# Substitutions in a minibinder against the mercuric resistance operon regulatory protein

The target was the bacterial mercuric resistance operon regulatory protein.

Target sequence: MKGLTIGKLAKSAGIGIETVRFYEKQGLLDPPPRTESNYRIYPDEEIVKLRFIKRAKTLGFSLNEIKGLILLTHDPHATKADIKRRTDEKIKDIRQKIEDLTRMLGALEHLAGACDGHGPVAECPIIEALVSDIEDESHQH

Starting minibinder sequence: SFEDEVEAFLNQGIYSESEAVEAARELGRKVRELFRSGSPEAEEALRDYRAFLDIVADDLRAYARAAR

Modelled complex:
Amino acid sequence: MKGLTIGKLAKSAGIGIETVRFYEKQGLLDPPPRTESNYRIYPDEEIVKLRFIKRAKTLGFSLNEIKGLILLTHDPHATKADIKRRTDEKIKDIRQKIEDLTRMLGALEHLAGACDGHGPVAECPIIEALVSDIEDESHQH
Amino acid sequence: SFEDEVEAFLNQGIYSESEAVEAARELGRKVRELFRSGSPEAEEALRDYRAFLDIVADDLRAYARAAR
């Protein structure tokens, strides 16, 4: 049976062995076939899947979203539209976070320009703005 | 479970270095307590904690690279 031991798979993907086991437990990797000696043997394509997982995380996808994407790529009934829809939702999420952060940055820049750095903290507009924005920080989209 | 807590952190999407450090401290404390109490889950929790640290370190390096 051709394939990689867990140690070789981990080394090839640049991750720890415990990370491979964790992803298997989380359902991101299929349970591997076993040798006659009962060792796990991972197909070479699992290297590609692990690299996919790593790249998708840099784009902000959660582990559950990544699992969903992997399932779609193996679903014979799935279409390119299914992948595009999930990607469009992630783009929308990222755009909203950028807009929120841009708004927060602008508010801080305005407050910093309005505060000359003198006087009691109790009168600081920066402090007042931070108190009033606490509820917006719980907004998740 | 400890695995569920690791999963919950990793499911939030992009996170900061300070959030990762805070989570690593809290999760590390829980692993230490599982060993101190003799919990049968302690060894598996340690393996999951090592995976957490590995994933987070890799994520933070990738975020820094993408920000350039």

All structures and binding outcomes described here were predicted computationally, and none was checked by experiment.

## Ala66Leu

Ala66Leu, in binder helix 3, was predicted to be neutral. Alanine had no consistent contact with the target, whereas leucine reached target Thr58. This added contact near the binder's C terminus brought no evident gain, and the starting design remained the parent.

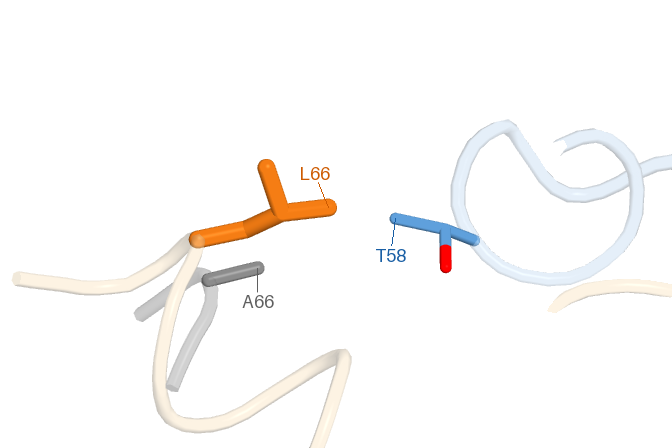
Ala66Leu beside target Thr58, with the old side chain in gray, the new one in orange and the target in blue. Each close-up shows one of several predicted models, with close polar atoms joined by dashes; the text follows the consensus of the predictions, so the two can differ.

## Asn11Ala

Predicted binding was much weaker with Asn11Ala in helix 1. The parent's asparagine lay against target Ser62 and hydrogen-bonded to the backbone of target Leu63 and Asn64. A methyl side chain cannot form such bonds, which may explain why the candidate could not be placed reliably on the target.

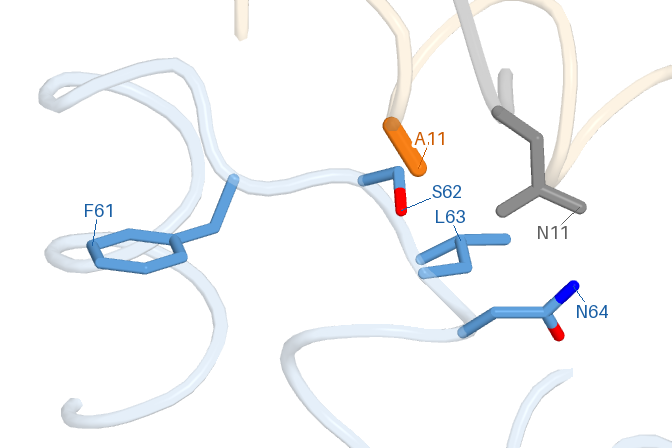
Asn11Ala superimposed on the parent's pose, with target Phe61, Ser62, Leu63 and Asn64.

## Asn11Thr

The Asn11Thr candidate ranked worse than the parent, and its binding mode was uncertain. Threonine is polar but shorter than asparagine and β-branched, so it probably could not reproduce the hydrogen bonds to the target backbone. Asn11 was kept.

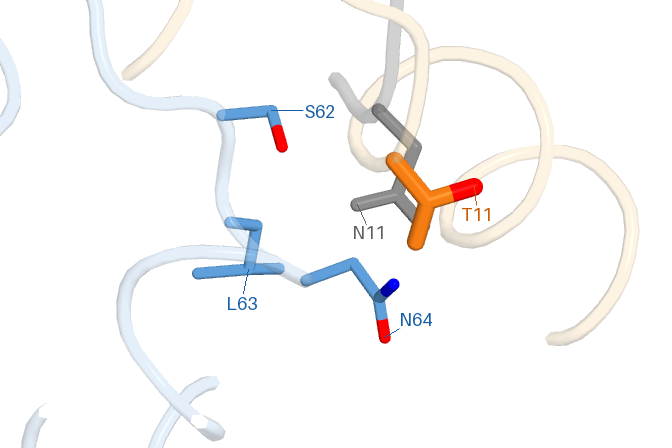
Asn11Thr with target Ser62, Leu63 and Asn64.

## Glu26Val

Glu26Val, in helix 2, outperformed the starting design in silico and became the parent. Neither glutamate nor valine made persistent contact with the target, so the contacts did not explain the gain. An indirect effect on the binder's fold or net charge was possible.

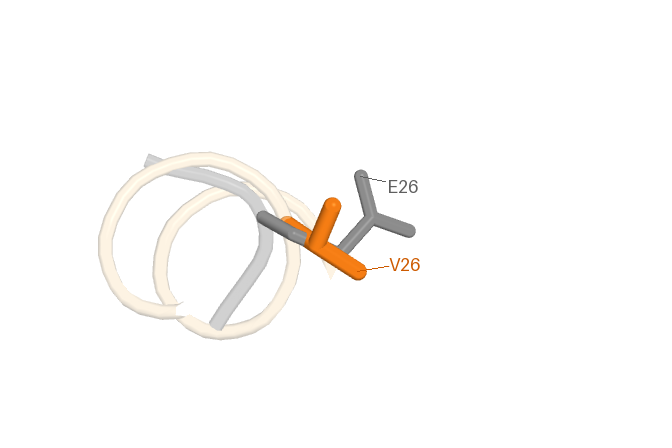
Glu26Val, with no target residue near enough to be shown.

## Ala62Pro

Ala62Pro, late in helix 3, was predicted to be beneficial. Both residues rested against target Thr58, but in the candidate binder Ile14 gained contacts with target Ile94 and Lys97. Proline tends to bend or interrupt helices and may have adjusted how the binder sat on the target. Glu26Val + Ala62Pro became the parent.

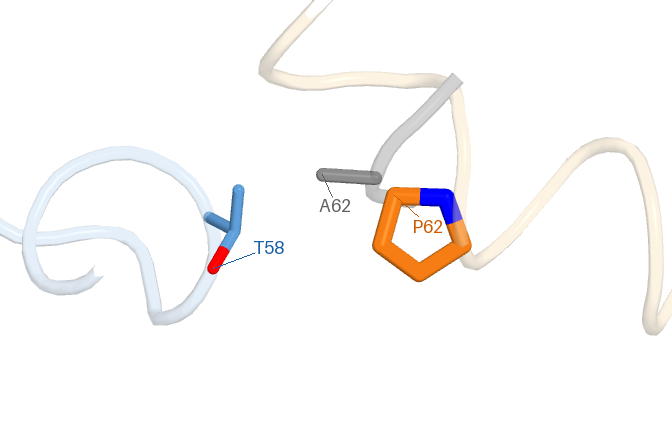
Ala62Pro beside target Thr58.

## Ala66Leu on Glu26Val + Ala62Pro

In this background, Ala66Leu ranked about level with the parent. Alanine again lacked a stable partner, while leucine now met target Arg55 and Leu59. Leucine had thus found different partners in two backgrounds without benefit, suggesting that packing here contributed little. It was not retained.

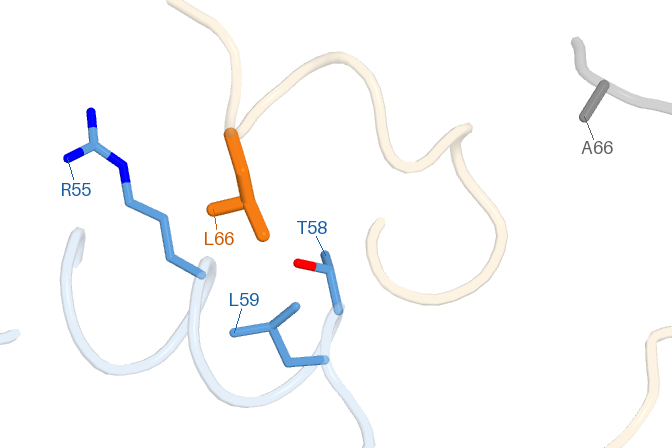
Ala66Leu with target Arg55, Thr58 and Leu59, the parent binder superimposed on the candidate's pose.

## Glu3Trp

Glu3Trp, in helix 1, was predicted to be severely damaging. Glutamate had formed a salt bridge with target Lys25 and a hydrogen bond with target Gln26. Tryptophan kept neither, instead lying against both residues and target Phe22. Binder Glu7 gained a hydrogen bond to target Gln26, while binder Asn11 lost its packing against target Ser62. Aromatic bulk appeared to be a poor replacement for charge pairing here.

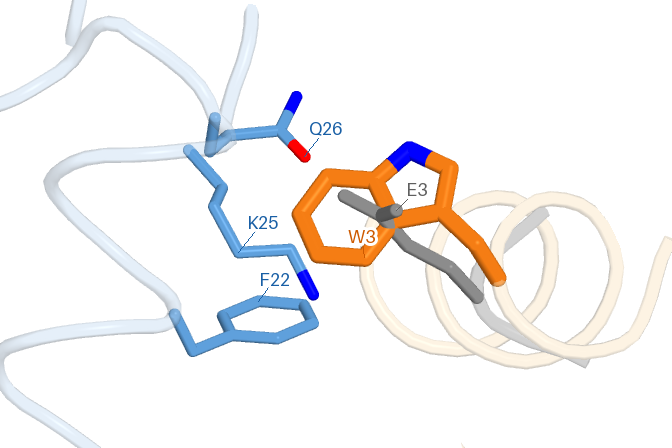
Glu3Trp with target Phe22, Lys25 and Gln26.

## Asp48Tyr

The Asp48Tyr candidate underperformed the parent in silico. This helix 3 substitution exchanged a salt bridge with target Lys25 for packing against target Phe22. Binder Glu3 also lost its bonds to target Lys25 and Gln26, and binder Asn11 its contact with target Ser62. Binder Glu7 gained packing with target Phe22 and a hydrogen bond to target Gln26, apparently too little to offset the lost salt bridges.

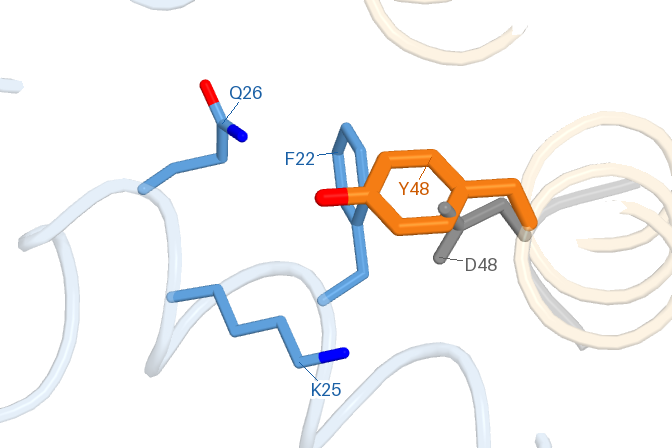
Asp48Tyr with target Phe22, Lys25 and Gln26.

## Asn11Thr on Glu26Val + Ala62Pro

On this parent, Asn11Thr ranked far worse. Threonine only grazed target Ser62 and Asn64, and asparagine's hydrogen bonds to the backbone of target Leu63 and Asn64 were absent. Together with the alanine result, this suggested that the site required the reach and geometry of the asparagine amide.

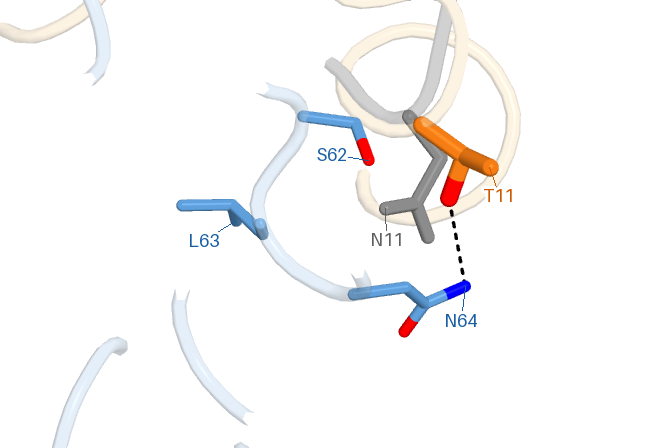
Asn11Thr in the Glu26Val + Ala62Pro background, with target Ser62, Leu63 and Asn64.

## Ile55Val

Predicted binding was weaker after Ile55Val in helix 3. Isoleucine had nestled among target Thr19, Phe22, Tyr23 and Lys57, of which valine, one carbon smaller, reached only Tyr23 and Lys57. The backbone of binder Leu10 gained a hydrogen bond to target Lys57, but the incomplete filling of this partly aromatic surface probably mattered more.

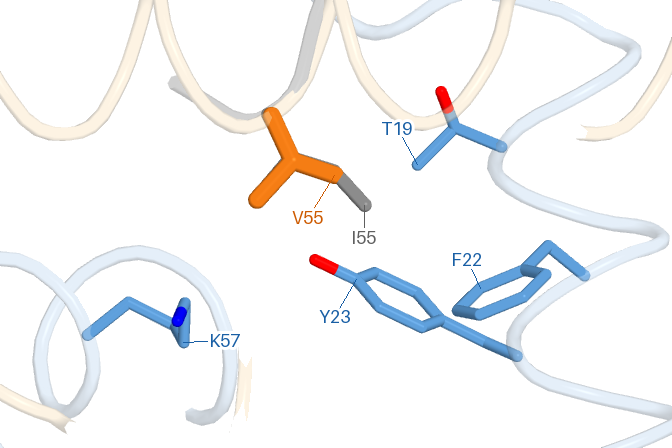
Ile55Val among target Thr19, Phe22, Tyr23 and Lys57.

## Asp54Lys

The charge reversal Asp54Lys, in helix 3, was predicted to be deleterious. Aspartate had hydrogen-bonded to target Thr19 and to the backbone of target Gly16, whereas lysine merely leaned on target Ile15. These residues lay at the start of a target helix, where exposed backbone amides generally suit a carboxylate. Lysine presumably could not fill that role as an acceptor.

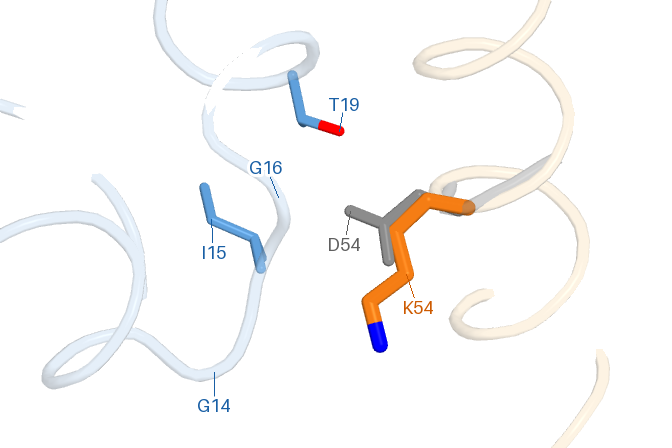
Asp54Lys with target Gly14, Ile15, Gly16 and Thr19.

## Glu7Ala

Glu7Ala, in helix 1, was predicted to be advantageous. Glutamate had lain against target Gln26 without a salt bridge, and alanine made only marginal contact with target Phe22, Gln26 and Leu63. The gain may have come from removing an unpaired charge beside nonpolar residues, or from alanine's high helix propensity. Glu7Ala + Glu26Val + Ala62Pro became the parent.

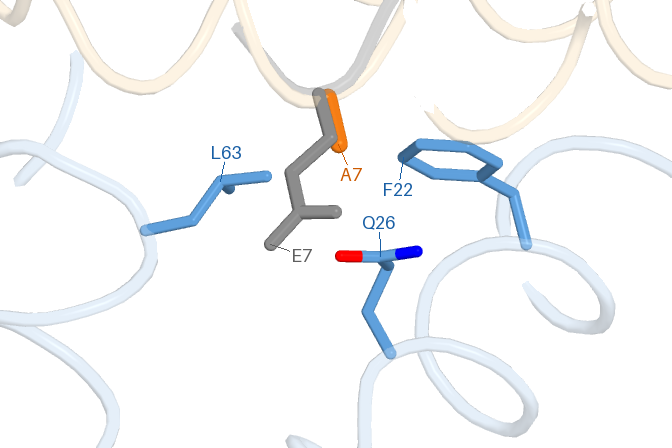
Glu7Ala with target Phe22, Gln26 and Leu63.

## Pro62Asp

Pro62Asp ranked worse than the new parent. Aspartate preserved the contact with target Thr58 and added a salt bridge to target Lys54, but binder Ile14 lost target Ile94 and Lys97. Those contacts had appeared with proline and now disappeared with it, supporting the inference that Pro62 helped by positioning another part of the interface. Proline was kept.

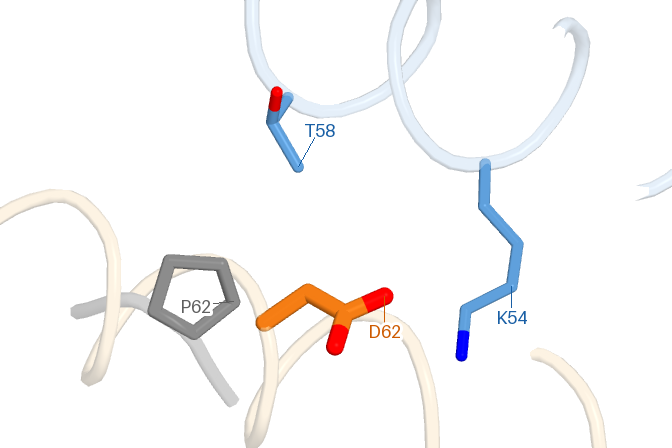
Pro62Asp with target Lys54 and Thr58.

## Ile14Asn

Ile14Asn, in the loop after helix 1, greatly underperformed the parent in silico. Isoleucine had fitted against target Gly60, Ile94 and Lys97, while asparagine scarcely reached Gly60 and Lys97 and lost Ile94. A polar amide was probably ill suited to a patch offering mainly nonpolar packing.

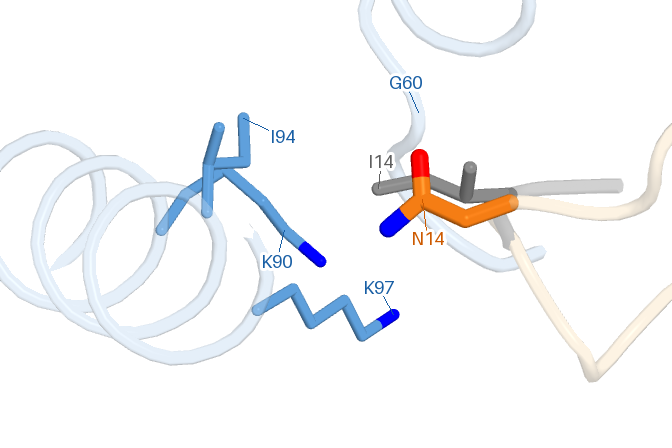
Ile14Asn with target Gly60, Lys90, Ile94 and Lys97.

## Ala7Asp

Ala7Asp was predicted to be strongly deleterious. Like alanine, aspartate only brushed target Gln26 and Leu63, although it no longer touched target Phe22. Elsewhere, binder Tyr63 gained a hydrogen bond to the backbone of target Thr58. These modest changes did not explain so large a drop. Aspartate may have combined the cost of an unpaired charge with a helix propensity lower than that of alanine or glutamate.

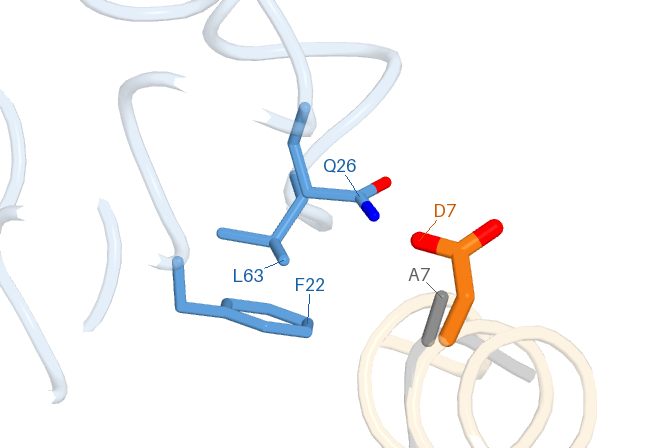
Ala7Asp with target Phe22, Gln26 and Leu63.

## Ile14Leu

Ile14Leu was predicted to be tolerated, ranking about the same as the parent. Leucine maintained packing with target Gly60 and Ile94 but not Lys97, and binder Asp54 lost its contact with target Ile15. A similarly sized aliphatic residue that reached target Ile94 therefore seemed sufficient. The parent was unchanged.

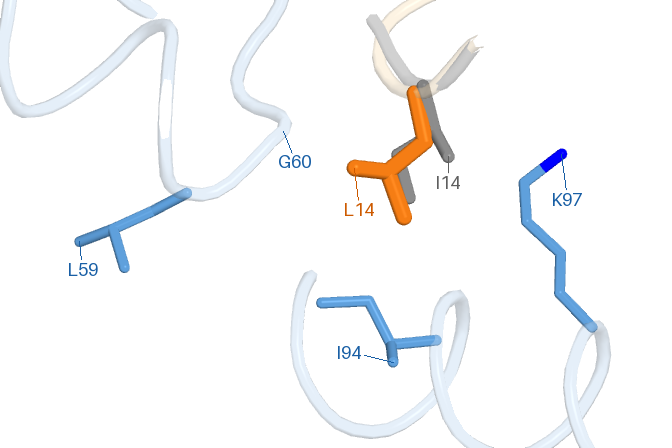
Ile14Leu with target Leu59, Gly60, Ile94 and Lys97.

## Ile14Gln

With Ile14Gln, predicted binding was far weaker. No reliable arrangement of the complex emerged, so glutamine's contacts could not be assigned. As with asparagine, the likely cause was the loss of a hydrophobic side chain against target Gly60 and Ile94.

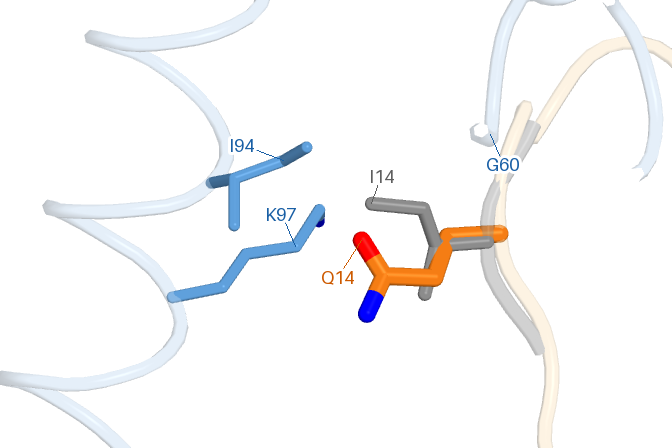
Ile14Gln superimposed on the parent's pose, with target Gly60, Ile94 and Lys97.

## Resulting design and target preferences

The best design overall was Glu7Ala + Glu26Val + Ala62Pro. It ranked far better than the starting design, and its interface was predicted with confidence.

Final sequence: SFEDEVAAFLNQGIYSESEAVEAARVLGRKVRELFRSGSPEAEEALRDYRAFLDIVADDLRPYARAAR

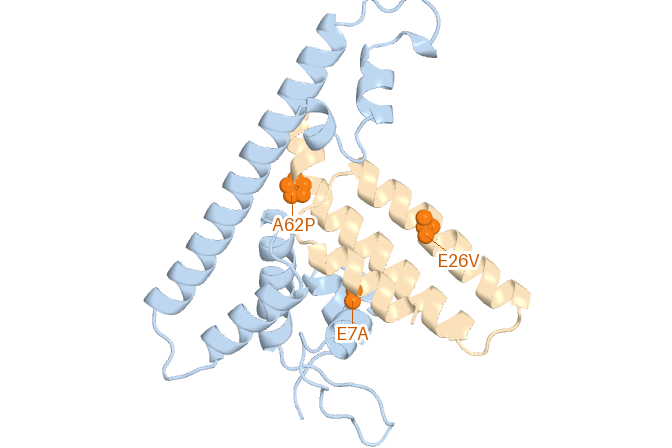
The whole final complex, with the target in pale blue, the binder in pale orange and binder Ala7, Val26 and Pro62 as orange spheres.

The predictions favored a nonpolar center bordered by well-matched polar groups. In the final model, binder Val6, Leu10, Ala51 and Ile55 gathered around target Phe22. Of these, only position 55 was varied, and isoleucine was preferred to valine. Binder position 14 called for an aliphatic residue, isoleucine or leucine, against target Gly60 and Ile94.

Among the binder's polar residues, the predictions favored Asn11 for the backbone of target Leu63 and Asn64, Asp54 for target Gly16 and Thr19, and the acidic Glu3 and Asp48 for target Lys25. Binder Glu44, Asp58 and Asp59 formed salt bridges with target Lys25, Lys54 and Lys57, respectively, but their contributions were not tested. The preferences for binder Ala7, Val26 and Pro62 appeared largely indirect, since none added substantial contact of its own.

The changes to avoid, according to the predictions, were aromatic residues in place of the acids at binder positions 3 and 48, shorter side chains at 11 and 55, lysine at 54, polar amides at 14, acids at 7, and aspartate in place of Pro62. Extra contacts, as with binder Leu66 or Asp62, did not by themselves strengthen predicted binding. The favored designs kept the target's nonpolar patches covered while preserving the existing hydrogen bonds and salt bridges.